# Fitting a minibinder to a Cu-Zn superoxide dismutase

The binder covers a stretch of β-strands on a Cu-Zn superoxide dismutase from Bacillota, a surface rich in aromatic side chains and bordered by a short loop and the C-terminal tail. The 75-residue minibinder meets it with helices 1 and 3.

Target: MTFMRRELLEAMQKVIATAPEAYSFVYGGKKYPDIKGFVYFFPLWGGTVVLADIAGLPTSKAACQEKIFAFHVHEGSSCEENAEGDFPLTGSHLNPKDCPHPEHAGDLPPLFENDGYALSMFYTNRFVPEEIIGRTVIIHENPDDFKTQPSGDAGSKIACGEIKSSLED

Starting binder: DDFFLEVIEFSRQLWNKASTPEEAKAIADEGKELLKEYFRELADDDDDRDEAEEIFERYVKLIDKIAKDFLKRFR

Here is the predicted structure of the unmutated complex.
């Protein structure tokens, strides 16, 4: 490792104190209209710090039933819904290196739901913010199993956000 | 630090309170005004003023872009 742990943590804090280079506002589909949130993408060391702040996620009242939602960058550019409430124009997980799941560039840590809310921040070196502008962020109804091809058996796409540049204009 | 936290709060206000284009614009204007107030206070006393100004301008532009993108929901 080329950095001390303290230096890595300080770099991540400093990055999010600046401005992101891409963002996505995430909207629930017709089946889950209460899902609302945003994702910000910050450049760091040839990779990206991702911050996701998502509310209105489905909940369960049963014990040991906390929800986990698969979370991916998809290659397609549009969150346009069809009549069934699906997002057909988002395509597959972003995967420019033609890797198997869960090694797609767009494969991200899942969202852990806490009373309808998820807050997630992590680093990935699989893409820089510029590479995902014009792509989409997708939340799936089920957990990513990190094994099943091609998408981790994540189920239906329940929320979508188009990824925009923060730097235009 | 405080600039991004204001943008986070702006984003949450937008999602939670804006039901019309006019409300969305008002929330964006308020968010930008808060950033301006913070920058004015910081710039009077801070050795890092030039760096803070660059970050401030990027966040003002970001609020405008986010609000513009959000307004597409009303079309």
């Amino acid at each position: 490792m080329t950095f001390m742990r303290r230096e890595l943590l300080e770099a991540m804090q400093k990055v999010i104190a600046t401005a992101p280079e891409a963002y996505s506002f995430v909207y629930g589909g017709k089946k889950y209209p209460d899902i609302k949130g945003f994702v910000y993408f910050f450049p760091l060391w040839g990779g990206t710090v991702v911050l996701a702040d998502i509310a209105g996620l489905p909940t369960s009242k049963a014990a040991c039933q906390e929800k986990i939602f698969a979370f991916h960058v998809h290659e397609g550019s549009s969150c346009e819904e069809n009549a069934e409430g699906d997002f057909p124009l988002t395509g597959s997980h972003l995967n420019p290196k033609d890797c198997p799941h869960p090694e797609h560039a767009g494969d991200l840590p899942p969202l852990f739901e806490n009373d309808g809310y998820a807050l997630s921040m992590f680093y990935t070196n699989r893409f820089v913010p510029e590479e995902i502008i014009g792509r989409t962020v997708i939340i799936h109804e089920n957990p990513d199993d990190f094994k099943t091809q091609p998408s981790g058996d994540a189920g239906s796409k329940i929320a979508c956000g188009e990824i925009k540049s923060s730097l235009e204009d | 630090d405080d600039f991004f936290l204001e943008v986070i709060e702006f984003s949450r206000q937008l999602w939670n309170k804006a039901s019309t284009p006019e409300e969305a614009k008002a929330i964006a204007d308020e968010g930008k005004e808060l950033l301006k107030e913070y920058f004015r206070e910081l710039a009077d006393d801070d050795d890092d003023r030039d760096e803070a100004e660059e970050i401030f301008e990027r966040y003002v532009k970001l609020i405008d872009k986010i609000a513009k993108d959000f307004l597409k929901r009303f079309r």

All structures and changes in binding here are computed, not measured. Each design is built on the best one so far, the incumbent, and compared with it. Replacements are always in the binder, and the residues they touch belong to the target.

## Helix 3 beside the tail

Problem: Binder K65 lies against target Y23 and S166 and hydrogen-bonds to the S165 backbone, while binder D69 grazes Y23, F25 and K164. Is K65E+D69S predicted to disrupt association?

Solution: No, predicted association is about the same, so the incumbent stays. Both new residues hydrogen-bond to target Y23, which may offset placing E65 near the like-charged target D169.

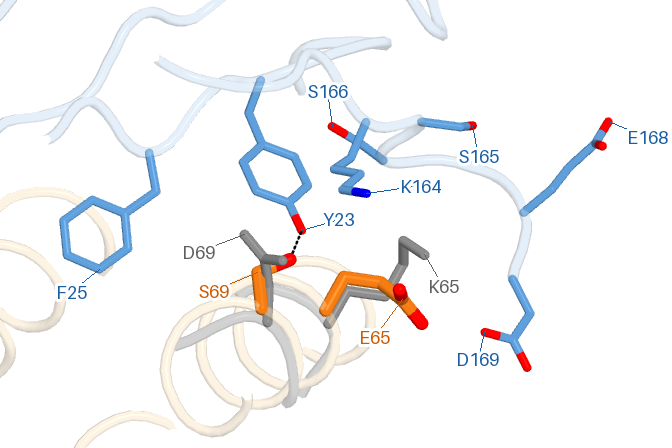
K65E+D69S near target Y23, K164 and D169, with old side chains gray, new ones orange and target residues blue. Throughout, dashed lines are the polar contacts of just the one model drawn; only those that persist from model to model count as bonds in the text.

Problem: Binder D1 only brushes target A17, and D69 sits lightly by Y23, F25 and K164. Could D1E+D69F boost predicted affinity?

Solution: No, it likely reduces it. No reliable pose emerges, leaving no contacts to explain the loss.

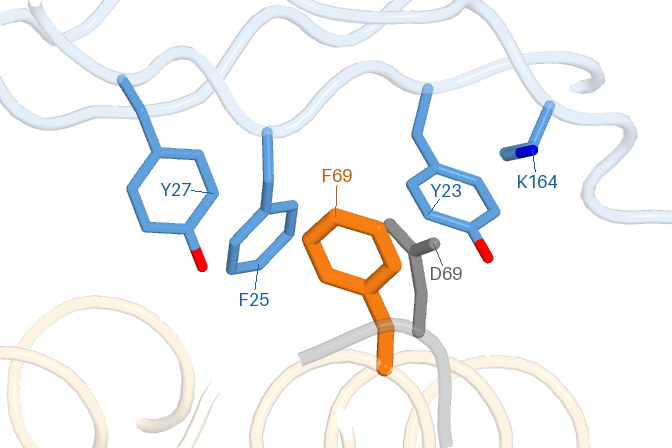
D69F with target Y23, F25, Y27 and K164.

## The strands under both helices

Problem: Binder W15 rests on target F25, Y27, K36 and G37. Would W15Y tighten or loosen the modelled grip?

Solution: Tighten it, and this design becomes the incumbent. Y15 keeps target K36 and G37 but trades F25 and Y27 for F38, while binder K65 gains a hydrogen bond to the target E168 backbone. The smaller ring may fit better over G37, which has no side chain.

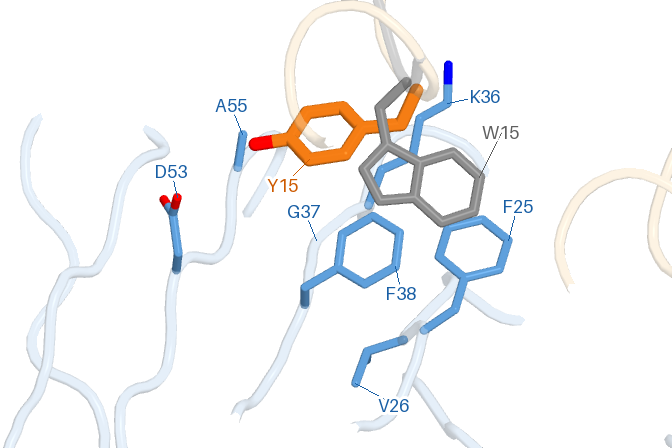
W15Y with target F25, K36, G37 and F38.

Problem: Binder Y15 covers target K36, G37 and F38, and I55 hardly reaches A17. Is Y15E+I55F predicted to bind worse than the incumbent?

Solution: Yes, far worse. E15 hydrogen-bonds to target K36 but leaves F38, and F55 meets T18. A carboxylate probably substitutes poorly for a ring here, though either replacement could contribute.

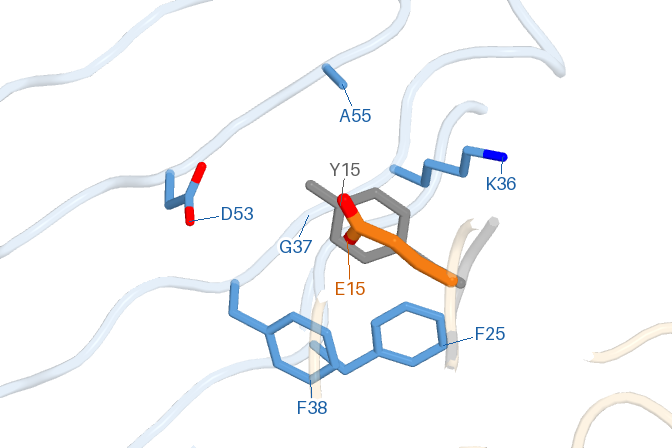
Y15E with target K36, G37, F38 and D53.

Problem: Binder L62 contacts target P20, Y23 and S166, and I66 contacts Y23 and F38. If we swap in L62A+I66R, does the modelled hold change?

Solution: Yes, it weakens greatly, and no dependable pose is found. Shrinking one hydrophobic side chain and charging the other plausibly spoils the packing around target Y23.

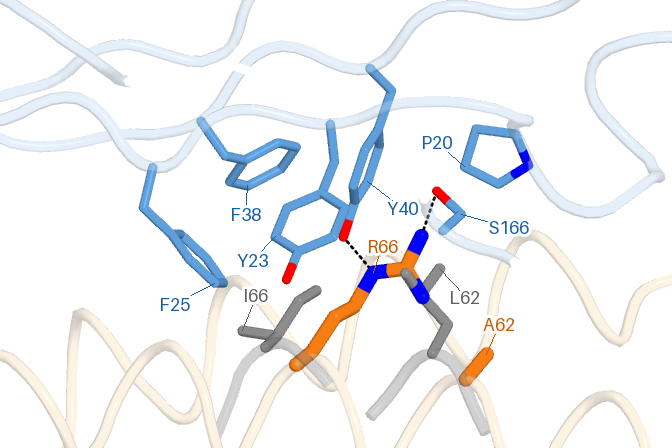
L62A+I66R with target P20, Y23, F38 and Y40.

## Around the rim of the site

Problem: Binder R58 leans on target A19 and hydrogen-bonds to its backbone. Would R58Y be expected to bind less well than the incumbent?

Solution: Yes, weaker binding is predicted. Y58 touches target A19 and L167 and bonds to the P20 backbone, but binder Y59 loses its packing with T18 and P20. The rigid ring may unsettle its neighbor's fit on the loop.

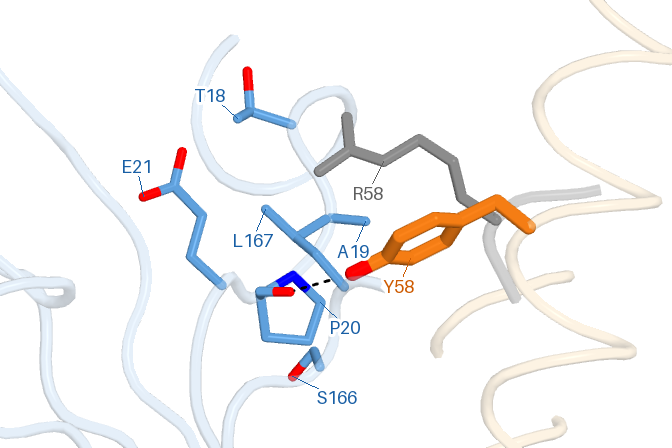
R58Y with target T18, A19, P20 and L167.

Problem: Binder F4 nestles against target Y40, F42 and L51, while R12 forms a salt bridge with D53 and a hydrogen bond with Y117. Is F4W+R12I predicted to disrupt association?

Solution: Yes, severely, and the pose becomes uncertain. Isoleucine cannot make arginine's polar bonds, and tryptophan may be too large, but their effects cannot be separated.

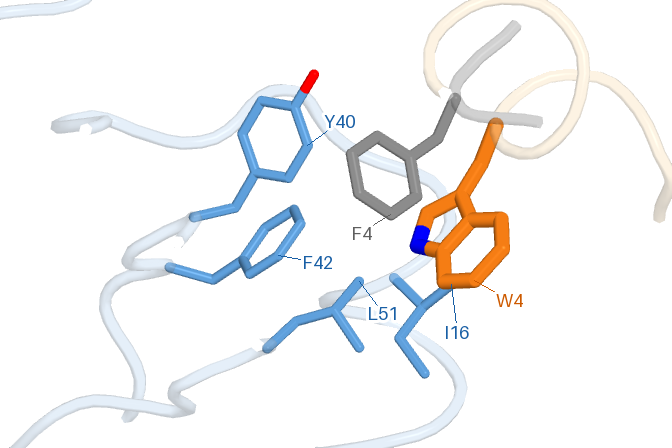
F4W with target I16, Y40, F42 and L51.

Problem: Binder R73 lies across target F25 and Y27. Could R73W boost predicted affinity?

Solution: No, predicted binding stays about level, and the incumbent remains. W73 covers the same rings, suggesting that an indole can stand in for arginine's long chain and flat tip.

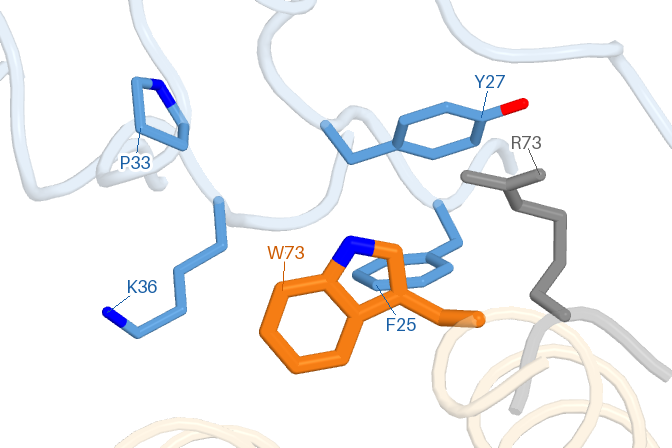
R73W with target F25, Y27 and K36.

Problem: Binder R58 bonds to the target A19 backbone, and R73 covers F25 and Y27. Would R58H+R73E tighten or loosen the modelled grip?

Solution: Loosen it. H58 touches target A19 without the hydrogen bond. E73 leaves the rings and forms a salt bridge with target K164, but also approaches the like-charged E162. The new bridge apparently cannot repay these costs.

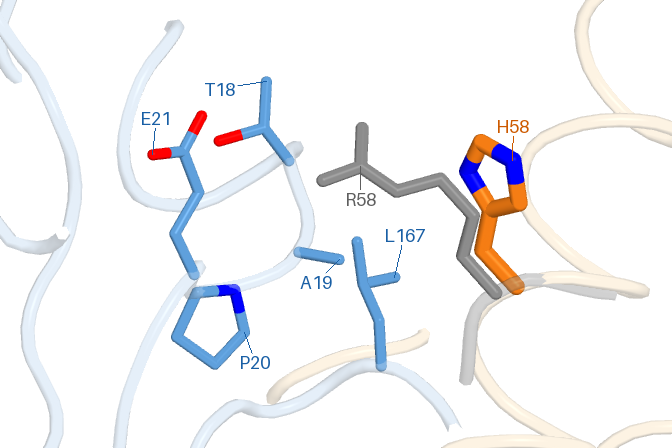
R58H with target A19, P20 and L167.

Problem: The same binder arginines still rest on target A19 and on F25 and Y27. Is R58L+R73V predicted to bind worse than the incumbent?

Solution: Yes, much worse, with no trustworthy pose. Leucine's side chain cannot hydrogen-bond to the loop, and valine may be too short to reach the rings.

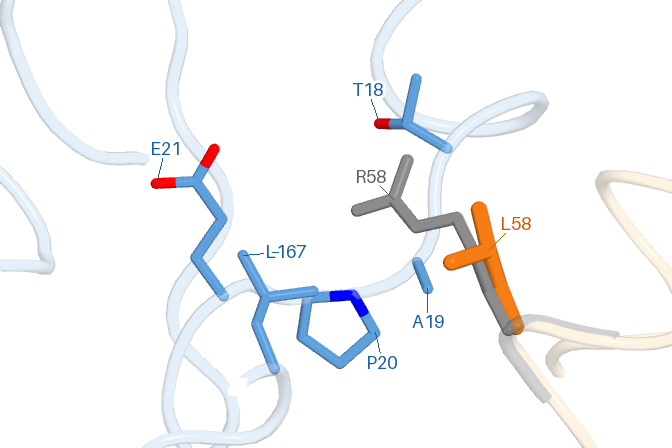
R58L, laid onto the earlier design's pose, with target A19, P20 and L167.

## The aromatic center and its neighbors

Problem: Binder I66 sits on target Y23 and F38, and F70 on F25. If we swap in I66M+F70Y, does the modelled hold change?

Solution: Yes, it is predicted to hold on better, and this design becomes the incumbent. M66 keeps its partners and adds target Y40, Y70 stays on F25, and binder I8 also settles onto Y40. Flexible methionine may fill the space among the rings better, though neither replacement is tested alone.

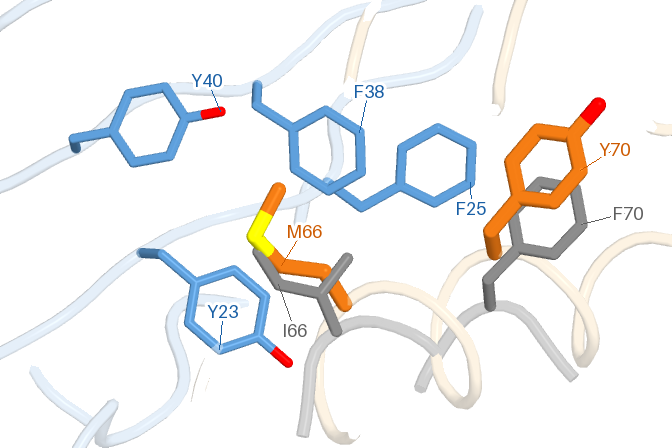
I66M+F70Y with target Y23, F25, F38 and Y40.

Problem: Binder S11 touches target F38, while R58 bonds to A19 and reaches L167. Would S11P+R58Y be expected to bind less well than the incumbent?

Solution: Yes, weaker binding is expected. P11 adds target F25 and Y58 adds S166, but binder F4 slips off Y40 and F42, and I8 off Y40. Proline may distort helix 1, although R58Y is already unfavorable alone.

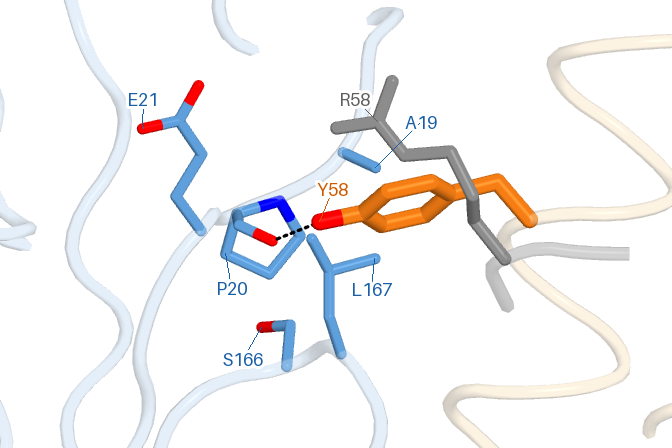
R58Y with target A19, P20, S166 and L167.

Problem: Binder L14 rests on target F38, and D69 now touches and hydrogen-bonds to Y23. Is L14K+D69S predicted to disrupt association?

Solution: Yes, strongly. S69 keeps the hydrogen bond, but K14 finds no lasting partner, binder S11 leaves target F38, and Y15 leaves K36 and G37. Since D69S was tolerated in another pairing, the new charge beside F38 is the likelier, unproven, cause.

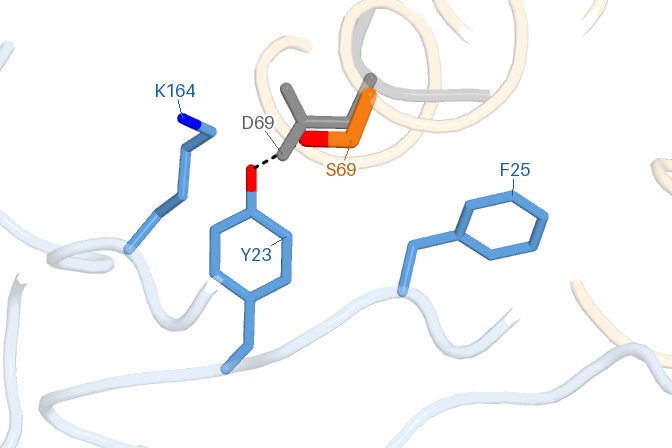
D69S with target Y23, F25 and K164.

## The tail and the loop

Problem: Binder K65 contacts target Y23 and S166, with hydrogen bonds involving Y23 and the backbones of S165 and E168. Could K65R boost predicted affinity?

Solution: No, it likely reduces it. R65 bonds to the target S166 and L167 backbones instead and forms a salt bridge with D169, while binder K61 loses its bond to L167. These contacts do not explain the decline, and a chain end may simply be a poor anchor.

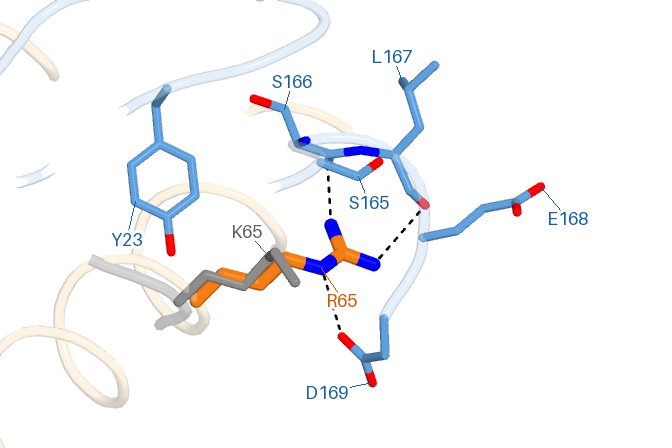
K65R with target Y23, S166, L167, E168 and D169.

Problem: Binder I55 only skims target A17. Would I55Y tighten or loosen the modelled grip?

Solution: Loosen it. Y55 reaches target T18, and binder Y59 gains a hydrogen bond to the A19 backbone, so the contacts give no clear reason. A bulky ring may suit this edge poorly, which would also fit the design containing I55F.

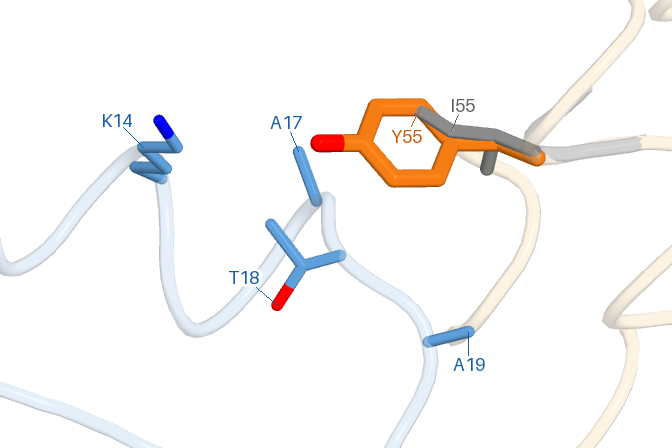
I55Y with target A17, T18 and A19.

## Helix 1 and its partners on helix 3

Problem: Binder Y15 covers target K36, G37, F38 and A55, and R58 holds A19 and L167. Is Y15H+R58L predicted to bind worse than the incumbent?

Solution: Yes, by a wide margin. H15 bonds to target K36 and G37 but shifts from F38 and A55 toward F25 and Y27. L58 touches only A19, without a hydrogen bond, and binder Y59 leaves P20. Both sites probably suffer.

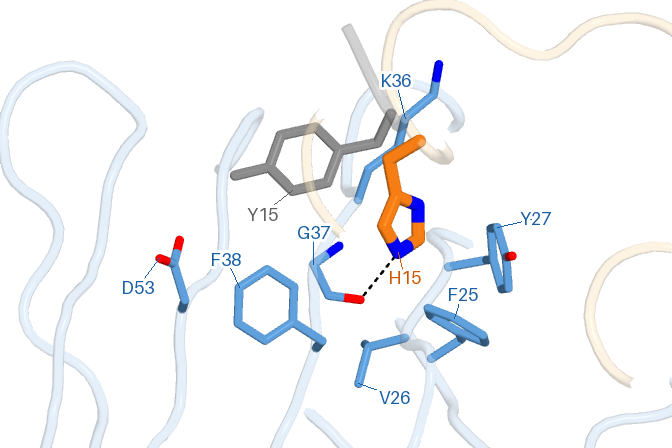
Y15H with target F25, Y27, K36, G37 and F38.

Problem: Binder F4 contacts target Y40, F42 and L51, while binder E51 has no stable partner on the target. If we swap in F4I+E51Q, does the modelled hold change?

Solution: Yes, it is predicted to hold on better, making this the incumbent. I4 keeps target Y40 and F42 but releases L51, and Q51 stays clear of the target. Binder D2 now meets target I16, and I55 meets T18. The smaller I4 may let the helices settle closer, though removing the charge at position 51 could also matter.

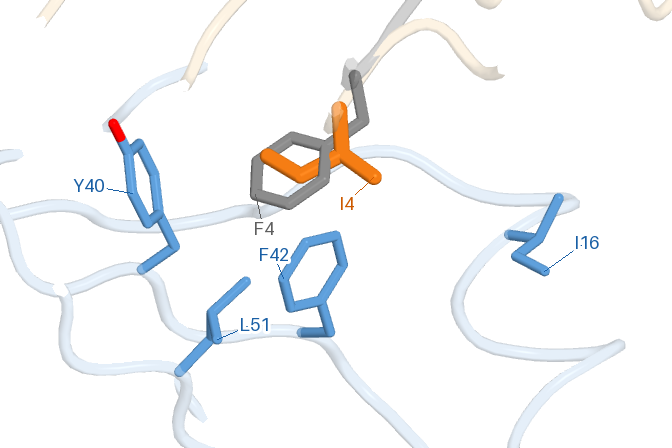
F4I with target I16, Y40, F42 and L51.

## What the target wants

The best design carries W15Y, I66M+F70Y and F4I+E51Q. It has a confidently modelled interface and is predicted to bind far better than the starting binder.

Final binder: DDFILEVIEFSRQLYNKASTPEEAKAIADEGKELLKEYFRELADDDDDRDQAEEIFERYVKLIDKMAKDYLKRFR

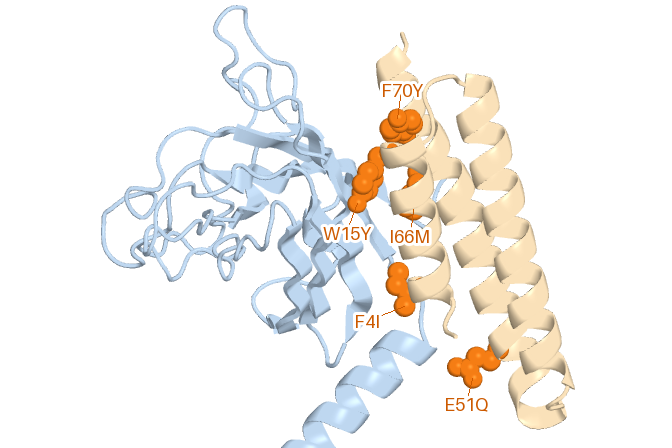
The whole final complex, with the target pale blue, the binder pale orange and side chains that differ from the start as orange spheres.

The predictions favor moderately sized hydrophobic side chains over the target's aromatic strands: binder I4 and I8 at target Y40, L14 beside F38, L62 at P20 and Y23, and M66 among Y23, F38 and Y40. They favor tyrosine at binder position 15, over target K36, G37 and F38, and accept it at 70, over F25. Only W15Y earns its gain in isolation.

At the rim, they favor keeping binder R58 and Y59 on the target's T18 to P20 loop, K65 by the tail, and R12 paired with D53 and Y117. Every design that replaces R58 is predicted to bind less well. Binder position 73 accepts a long or broad side chain, arginine or tryptophan, across target F25 and Y27.

The predictions disfavor rings at binder positions 55 and 58 and arginine at 65. With less certainty, because the replacements come in pairs, they also disfavor new charges at 14, 15 or 66, proline within helix 1, and added bulk at 4 or 69. Extra contacts at the rim do not by themselves improve predicted binding.